Designing an antibody Fv against MJ0327

The target is the uncharacterized protein MJ0327 from Methanocaldococcus jannaschii: MINMKVAISMDVDKISNSFEDCKYFLIVRIDDNEVKSTKVIFNDESGKKSIVKENVNAIICKNISEENYKKFSKKIEIYHAEGDDVDKNISLFIEGELSKISNP

The starting binder is an antibody Fv: VH: EVQLVQSGAEVKKPGASVKVSCKASGYTFTKSPIHWVRQAPGQGLEWIGYIYPKGGYTTYRRKFQGRVTMTADTSTSTVYMELSSLRSEDTAVYYCARDTSSNERRGPLDYWGQGTLVTVSS VL: DVQVTQSPSSLSASVGDRVTITCRSSQSIYFIFSIKYLSWYLHKPGKAPQLLIYETSTRASGVPDRFSGSGSGTDFTLTISSLQPEDFATYYCQQAYLDIFTFGQGTKVEIK

Here is the predicted structure of the unmutated complex.
């Protein structure tokens, strides 16, 4: 993977059960199959707008509402997290092993 | 100019609760999380958790989950930490500390309160 | 939970000595979570802790350049190139992993 930004919906140290109600978004920049940097955006009203401004290439989440799926899926690929471990899901994403969400 | 001023020392009996305050000044209160860290006698620093005052988001160390509650009052720029079901091993100096507002840096605690001694004795 | 272990627990040194303190994270993970978010603090009795180093190697404002930090993966070091009288204190590393913050147990630097 080259020059990818991924948003992950987070609760504490785990991937959140809900994209809409997560505590924060972890923005992970991946280049040359390596994690290069991370950024935290707290999930308040301004934080949701900041996700759009970050120009992320992908979202990793367990569940996403139909409304948000329609909002983001036109420009952003949305992947289904496997379990709640962040490092495992980043590894699976880099390896191309995560499934895309096509029906929220 | 950034200051975190904590409430005074407390003496409590086992089973009681304590609520420590931390009043912030000199910066935009809602932009930075406030952490709580304690040091028991003869022990090292122990992270308890943090509160992000905007929206009241909290994260607690698993050891304290269910016994600690953090709240923020944006009108007074004050955070509170309440620890319940106190035990003698909760005797410690409790510090509040400011997290930086940088989204790319998490964990630097650049300004600290003066500390609040909580003594739990029978 | 991620654990952070410091070495040594204590040491004795003289003014002018080079001092090295090591901090090791217990979790072998993608090292951006380990390396970028490690800080060092100085703590003296009766005072609040003082931030020295953040993001592994960046000195906080006003910290003398005799303090330096380095590390990668799970292993990190704080080096004091020439110990001064005011440097006798307890030093703590602190790792941030996602939303969880962990202090090392501390290293007490005492006068020989």
């Amino acid at each position: 993977m080259i020059n990818m930004k991924v948003a992950i919906s987070m609760d504490v140290d785990k991937i959140s059960n809900s994209f809409e109600d997560c505590k924060y978004f972890l923005i992970v920049r991946i280049d040359d199959n390596e994690v290069k940097s991370t950024k935290v955006i707290f999930n308040d009203e301004s934080g949701k707008k900041s996700i759009v401004k970050e120009n992320v290439n992908a979202i990793i989440c367990k569940n996403i509402s139909e409304e948000n799926y329609k909002k983001f899926s036109k420009k952003i690929e949305i992947y289904h997290a496997e379990g709640d471990d962040v490092d495992k899901n980043i590894s699976l994403f880099i390896e191309g092993e995560l499934s895309k969400i096509s029906n929220p | 100019e950034v200051q975190l001023v904590q409430s005074g020392a407390e003496v409590k009996k086992p089973g009681a609760s304590v609520k420590v305050s931390c009043k912030a000044s000199g910066y935009t209160f809602t932009k930075s999380p406030i952490h709580w860290v304690r040091q028991a006698p003869g022990q090292g620093l122990e992270w308890i958790g943090y509160i992000y005052p905007k929206g009241g988001y909290t994260t607690y160390r698993r050891k304290f989950q269910g016994r600690v509650t953090m709240t923020a009052d944006t009108s007074t720029s004050t955070v509170y930490m309440e620890l319940s079901s106190l035990r003698s091993e909760d005797t410690a100096v409790y510090y509040c500390a400011r997290d930086t507002s940088s989204n790319e840096r998490r964990g630097p605690l650049d300004y600290w309160g003066q500390g609040t001694l909580v003594t739990v004795s029978s | 939970d991620v654990q952070v272990t410091q070495s040594p627990s204590s040491l004795s040194a003289s003014v002018g000595d080079r001092v090295t303190i090591t901090c090791r994270s217990s979790q072998s993970i993608y090292f951006i979570f380990s390396i970028k978010y490690l800080s060092w603090y100085l703590h003296k009795p009766g005072k609040a802790p003082q931030l020295l180093i953040y993001e592994t190697s960046t000195r906080a404002s006003g910290v003398p350049d005799r303090f330096s930090g380095s590390g990668s993966g799970t292993d990190f070091t704080l080096t004091i190139s020439s110990l001064q009288p005011e440097d006798f204190a307890t030093y703590y590393c602190q790792q941030a992993y996602l939303d969880i913050f962990t202090f090392g147990q501390g290293t007490k630097v005492e006068i020989k």

The site on the target spans strand residues K23, Y24, L26 and T38 through F42, loop residues V12, D13, N43 and D44, and a helical patch of V86, D87, I90 and S91. Binder residues always carry HC (heavy chain) or LC (light chain), and all others belong to the target. Numbering is sequential along each chain. All structures and binding effects here come from computation rather than measurement. The starting Fv serves as the current lead until a round improves on it.

Round 1. Problem: Rate HC E104->W + LC K36->E as positive, negative, or null for affinity. Solution: Null, most likely, by prediction, so the current lead stays. HC E104 rests against K39, while the tryptophan also covers T38 and hydrogen bonds to the backbones of T38 and V40. LC E36 bonds to the T38 backbone, where the lysine has no lasting partner. However, LC Y30 and LC Y97 let go of D87, which may offset these gains.

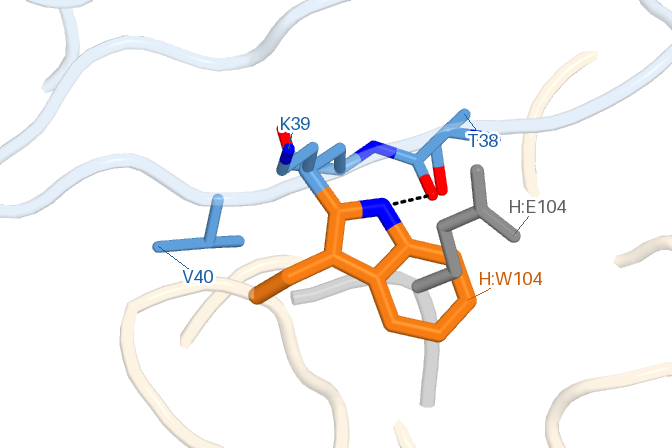
HC E104->W beside target T38, K39 and V40, with the old side chain gray, the new one orange and target residues blue. The close-ups each come from a single predicted structure, whose polar contacts are dashed; only those that persist from model to model count as bonds in the text.

Round 2. Problem: Would you expect LC L98->K + LC I100->H to destabilise the binder–target complex? Solution: Yes, the modelled complex is likely much less stable, and we discard both. In the current lead, LC L98 lies against M10, D13 and V86, and LC I100 against V12 and D13. The mutant cannot be placed reliably, so its contacts are unknown. Charged or polar groups plausibly suit this partly hydrophobic patch poorly, despite the nearby aspartate.

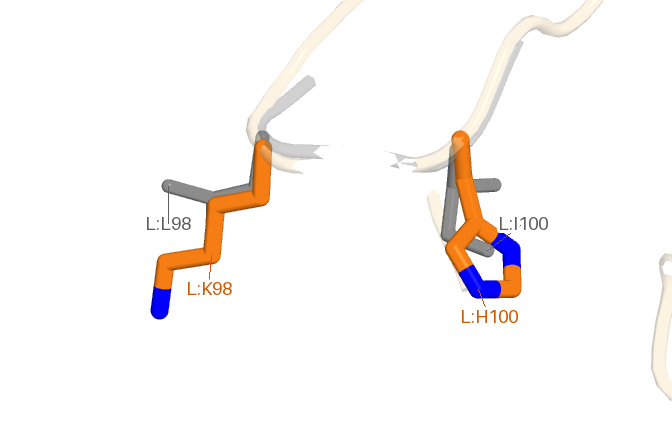
LC L98->K + LC I100->H, with no target residue near enough to draw.

Round 3. Problem: If we make HC R105->I + LC Y30->S + LC F31->L, do we lose affinity? Solution: No, we are predicted to gain it, and this becomes the current lead. Unlike the unengaged arginine, HC I105 pairs its backbone with V40 and packs against V40 and F42, as suits a hydrophobic, strand-favoring residue. LC S30 replaces ring packing at D87 with a hydrogen bond. LC L31 bonds to D87 through its backbone and meets I90 and S91, where the phenylalanine has no stable contact. The binder also shifts, so no single mutation can claim the gain.

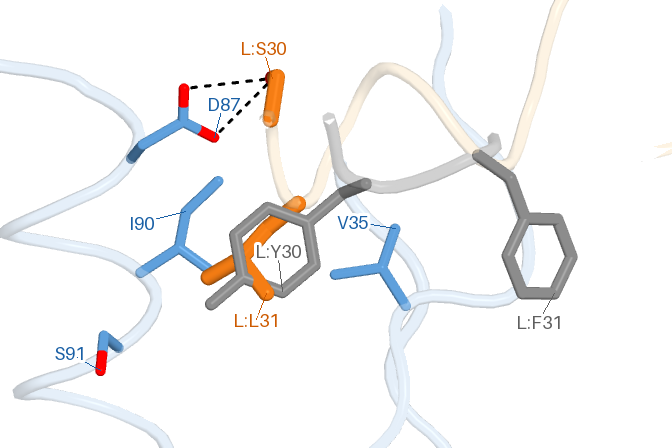
LC Y30->S + LC F31->L beside target V35, D87, I90 and S91.

Round 4. Problem: Rate HC N103->G + LC I32->V: helps, hurts, or neutral? Solution: It helps in the prediction, and both join the current lead. HC G103 keeps the asparagine's backbone bond to F42. LC V32 still touches T38 but gives up the isoleucine's contacts with L26 and D87, and the salt bridge from LC D99 to K23 disappears. These contacts do not explain the gain, though smaller side chains may let the loops settle with less strain.

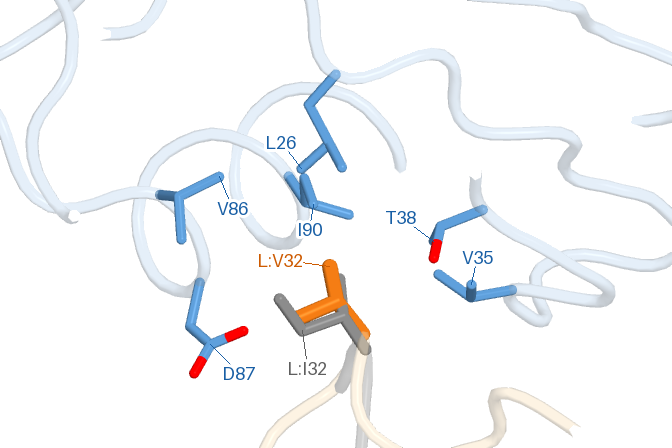
LC I32->V among target L26, V35, T38, V86, D87 and I90.

Round 5. Problem: Does HC P33->V + HC S102->P tend to improve or spoil binding? Solution: It tends to spoil predicted binding, so neither is kept. HC V33 meets F42 as the proline does, and neither residue at HC 102 holds the target. Next door, HC G103 loses its backbone bond to F42, suggesting that the new proline may constrain the loop unfavorably.

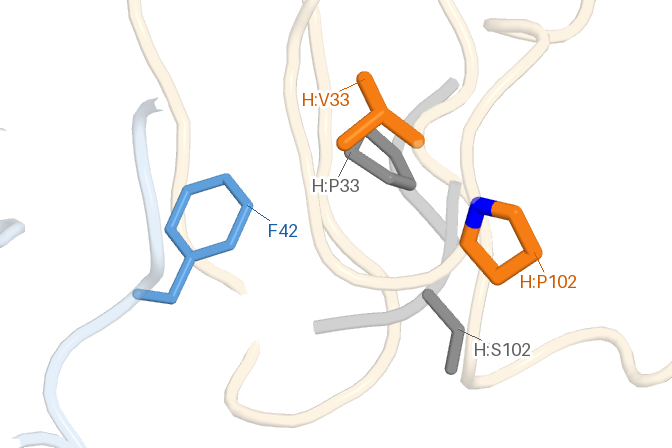
HC P33->V + HC S102->P with target F42.

Round 6. Problem: Is HC Y57->W + HC E104->A a gain-of-affinity change? Solution: No, it greatly reduces predicted affinity, and the current lead stands. HC Y57 sits against K23 and F42, and HC E104 against I41. No trustworthy pose emerges for the mutant. The larger ring may crowd its site, or alanine may be too short to cover I41, but we cannot separate the two.

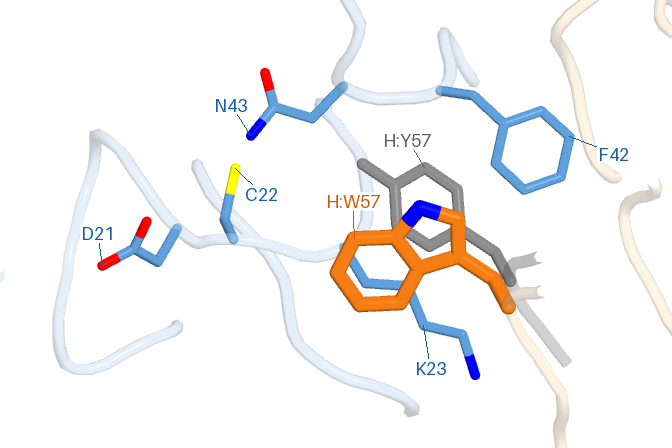
HC Y57->W near target D21, C22, K23, F42 and N43.

Round 7. Problem: Rate HC G55->K + LC I35->P as positive, negative, or null for affinity. Solution: Positive, most likely, as computed, and both enter the current lead. HC K55 reaches D44, which the glycine does not, bringing a positive side chain to an acidic residue. HC Y52 and HC K54 also gain contacts with D44, and HC Y57 bonds to the N43 backbone. LC P35 gives up a glancing touch on T38. The firmer hold around D44 is a plausible cause, although the proline could also help shape its loop.

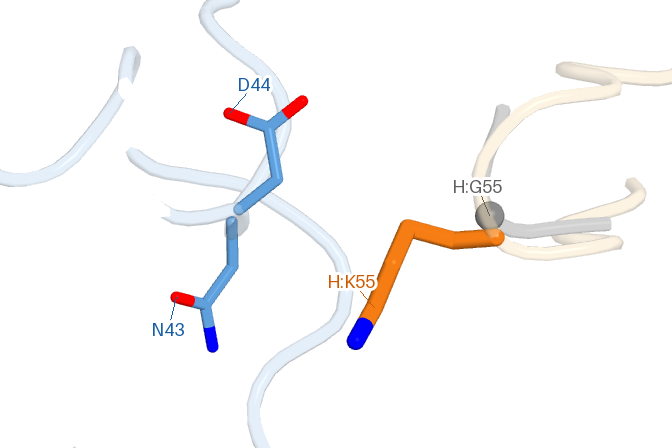
HC G55->K beside target N43 and D44.

Round 8. Problem: Would you expect LC S30->H + LC S34->H + LC L98->Y to destabilise the complex? Solution: Yes, the modelled complex is likely destabilised, and we keep none. LC H30 preserves the bond to D87, LC H34 turns a faint touch on T38 into hydrogen bonds, and LC Y98 adds M10 and V86 to the leucine's contacts. Yet LC L31 leaves I90 and LC V32 leaves L26. The added bulk may displace hydrophobic packing that is worth more than the new contacts.

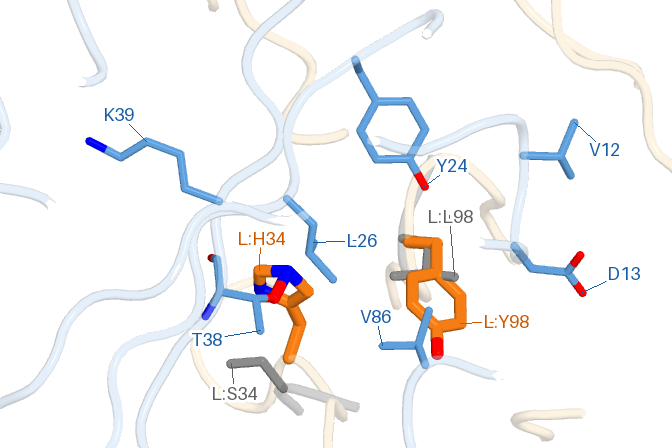
LC S34->H + LC L98->Y with target V12, D13, Y24, L26, T38, K39 and V86.

Round 9. Problem: If we make HC P33->A + LC A96->L, do we lose affinity? Solution: No, predicted affinity stays about level, and the current lead is unchanged. HC A33 loses the proline's contact with F42, while HC Y57 picks up that ring, perhaps compensating. Neither alanine nor leucine at LC 96 engages the target.

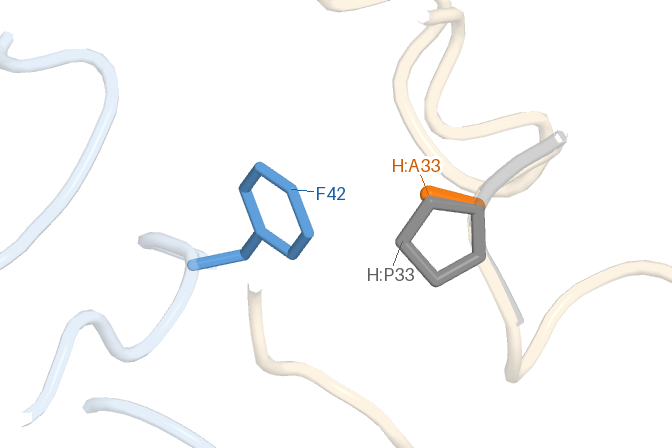
HC P33->A with target F42.

Round 10. Problem: Rate LC F33->S + LC A96->L: helps, hurts, or neutral? Solution: Neutral in the prediction, so neither is adopted. Both original residues lack a lasting contact, and of the replacements only LC S33 grazes T38. LC V32 and LC S34 gain contacts with T38 as LC Y37 loses its bond there, apparently an even trade.

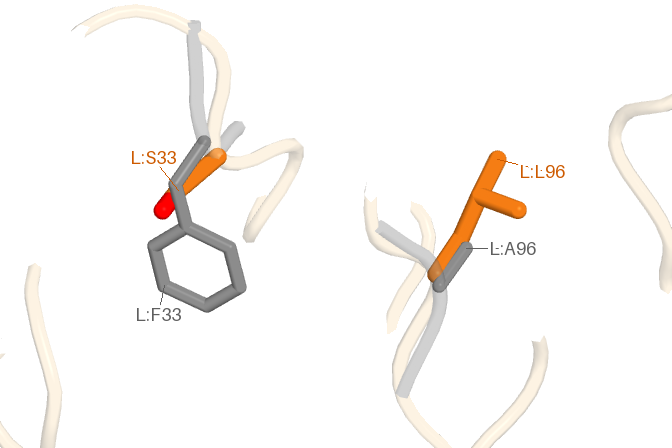
LC F33->S + LC A96->L, with no target residue within drawing range.

Round 11. Problem: Does LC S30->G + LC L31->Y tend to improve or spoil binding? Solution: It tends to spoil computed binding, and we drop the pair. LC G30 lacks the hydroxyl that bonds to D87. LC Y31 keeps the leucine's contacts with D87 and I90 and spreads onto V35, S91 and I94, but HC I105 loses its backbone bond to V40. Wider coverage seemingly fails to repay the lost hydrogen bonds.

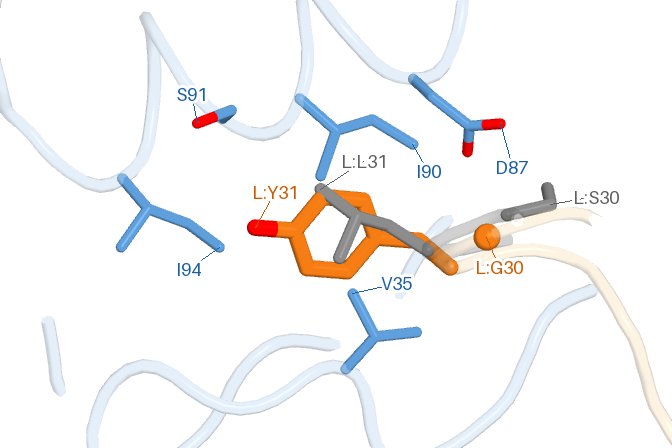
LC S30->G + LC L31->Y beside target V35, D87, I90, S91 and I94.

Round 12. Problem: Is HC G103->M + HC I105->L + LC V32->M a gain-of-affinity change? Solution: No, predicted affinity falls sharply, and the current lead remains. Both HC positions keep their backbone bonds, with HC M103 adding S46 and HC L105 still covering V40 and F42. LC M32, however, loses the valine's packing against L26 and V86, and LC L31 loses its backbone bond to D87. This points to a poor fit for the longer chain at LC 32, without ruling out a cost from the HC mutations.

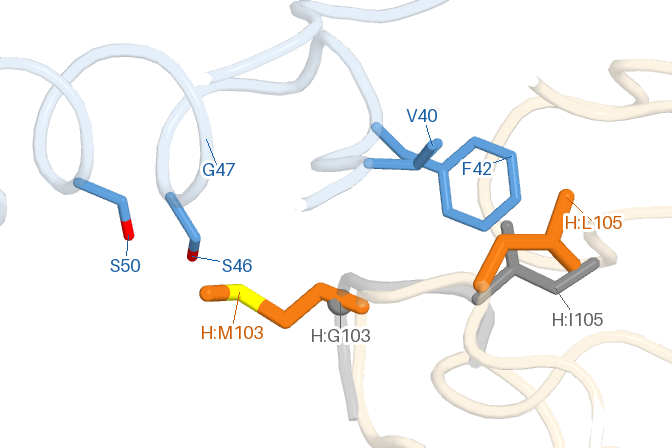
HC G103->M + HC I105->L near target V40, F42, S46, G47 and S50.

Round 13. Problem: Rate HC Y57->F + LC S30->L as positive, negative, or null for affinity. Solution: Null is the likely reading of the prediction, so neither is carried forward. HC F57 stays on K23 and, lacking a hydroxyl, packs against N43 instead of bonding to it. LC L30 makes a similar exchange at D87. New bonds from LC Y37 to the K39 and V40 backbones may make up the difference.

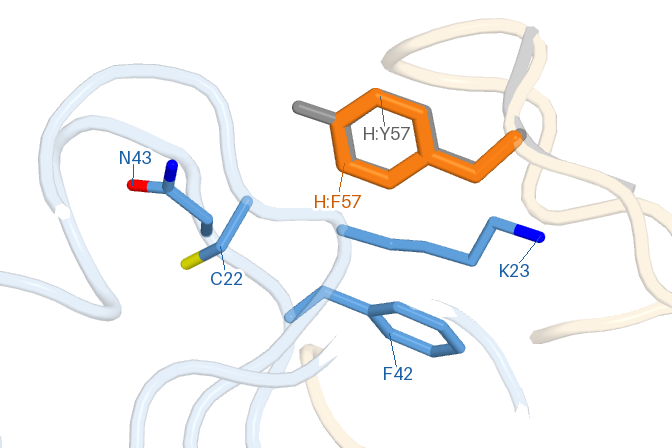
HC Y57->F beside target C22, K23, F42 and N43.

Round 14. Problem: Would you expect HC S32->Y + HC S101->G to destabilise the complex? Solution: No, modelled stability likely stays the same, as does the current lead. Neither position holds the target before or after. A salt bridge appears between HC R62 and D13, with no evident net benefit.

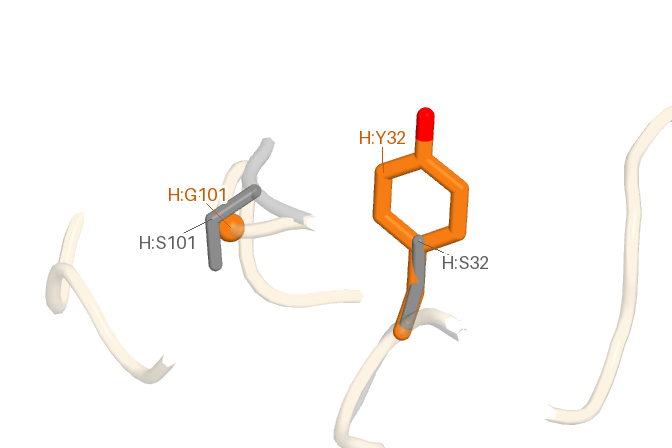
HC S32->Y + HC S101->G, with no target residue close enough to show.

Round 15. Problem: If we make HC E104->M + LC L31->Y, do we lose affinity? Solution: Yes, predicted affinity falls, and both are set aside. HC M104 keeps the packing against K39 and I41 and removes a negative charge near target E54, which looks harmless. LC Y31 again spreads along the helix, while LC V32 loses L26. Both designs carrying this tyrosine fare worse, which suggests it is too bulky, though neither tests it alone.

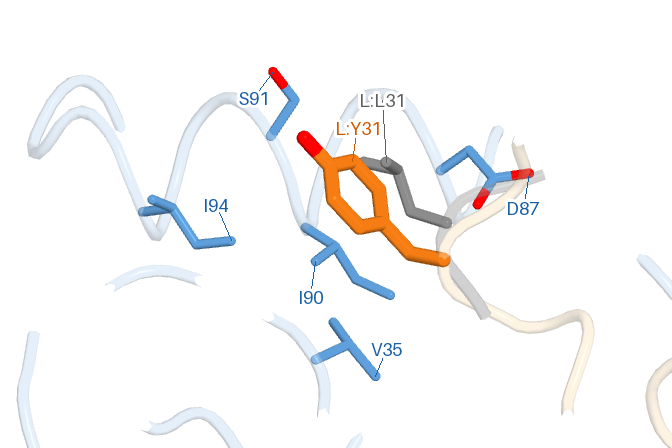
LC L31->Y beside target V35, D87, I90, S91 and I94.

Round 16. Problem: Rate HC P33->A + HC S101->G + LC I29->K: helps, hurts, or neutral? Solution: It helps slightly in the prediction, and all three join the current lead. HC A33 retains contact with F42 here, HC G101 stays off the target, and LC K29 gives up a marginal touch on D87. These contacts explain little. HC R106 no longer sits close to K39, which may ease repulsion, but that also happens in rounds with no gain.

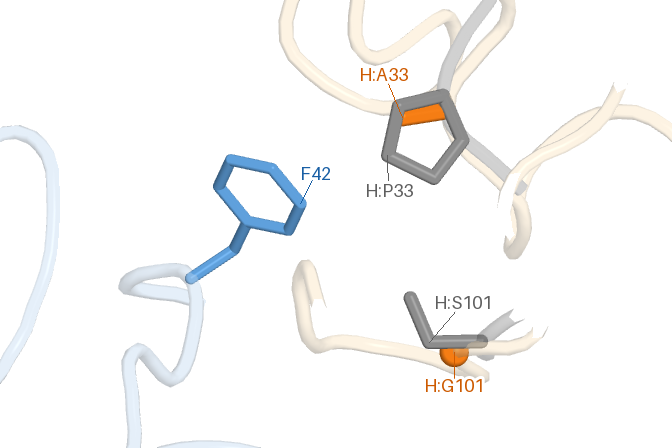
HC P33->A + HC S101->G with target F42.

The best design combines the mutations of rounds 3, 4, 7 and 16, has a confidently modelled interface, and is predicted to bind far better than the start: VH: EVQLVQSGAEVKKPGASVKVSCKASGYTFTKSAIHWVRQAPGQGLEWIGYIYPKKGYTTYRRKFQGRVTMTADTSTSTVYMELSSLRSEDTAVYYCARDTGSGEIRGPLDYWGQGTLVTVSS VL: DVQVTQSPSSLSASVGDRVTITCRSSQSKSLVFSPKYLSWYLHKPGKAPQLLIYETSTRASGVPDRFSGSGSGTDFTLTISSLQPEDFATYYCQQAYLDIFTFGQGTKVEIK

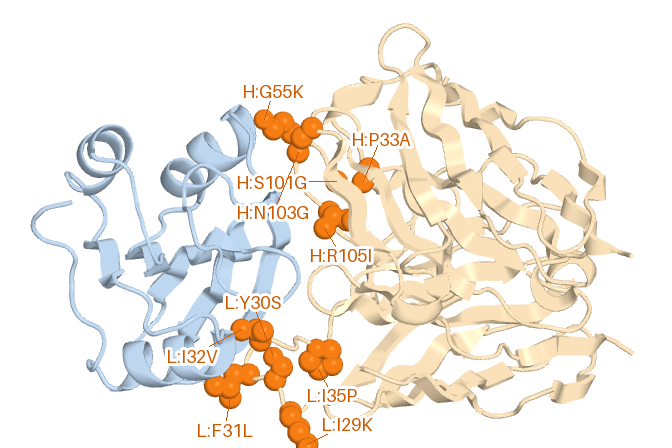
The final complex, with the target pale blue, the binder pale orange and side chains that differ from the start as orange spheres.

So what does this target want? Along its strand, the predictions favor backbone pairing with F42 and V40, supplied by a small HC G103 and a branched, hydrophobic HC I105. The aromatic HC Y50 and HC Y52 pack against F42, beside alanine or proline at HC 33. At D44 they favor positive side chains, HC K54 and HC K55, with a hydrogen bond from HC Y52. Near K23, tyrosine or phenylalanine appears to fit HC 57.

On the helical side, the predictions favor compact residues: LC S30 bonding to D87 (leucine appears tolerable), LC L31 against D87 and I90, and LC V32 against L26, T38 and V86. They also favor keeping LC 98 and LC 100 aliphatic.

The predictions disfavor designs with charged or polar replacements at those last two positions, proline at HC 102, tryptophan at HC 57, alanine at HC 104, tyrosine at LC 31, or methionine at LC 32 and HC 103. Each comes with other mutations, so individual blame remains an inference. Overall, they favor preserving backbone bonds and snug packing over adding bulk to reach more of the target.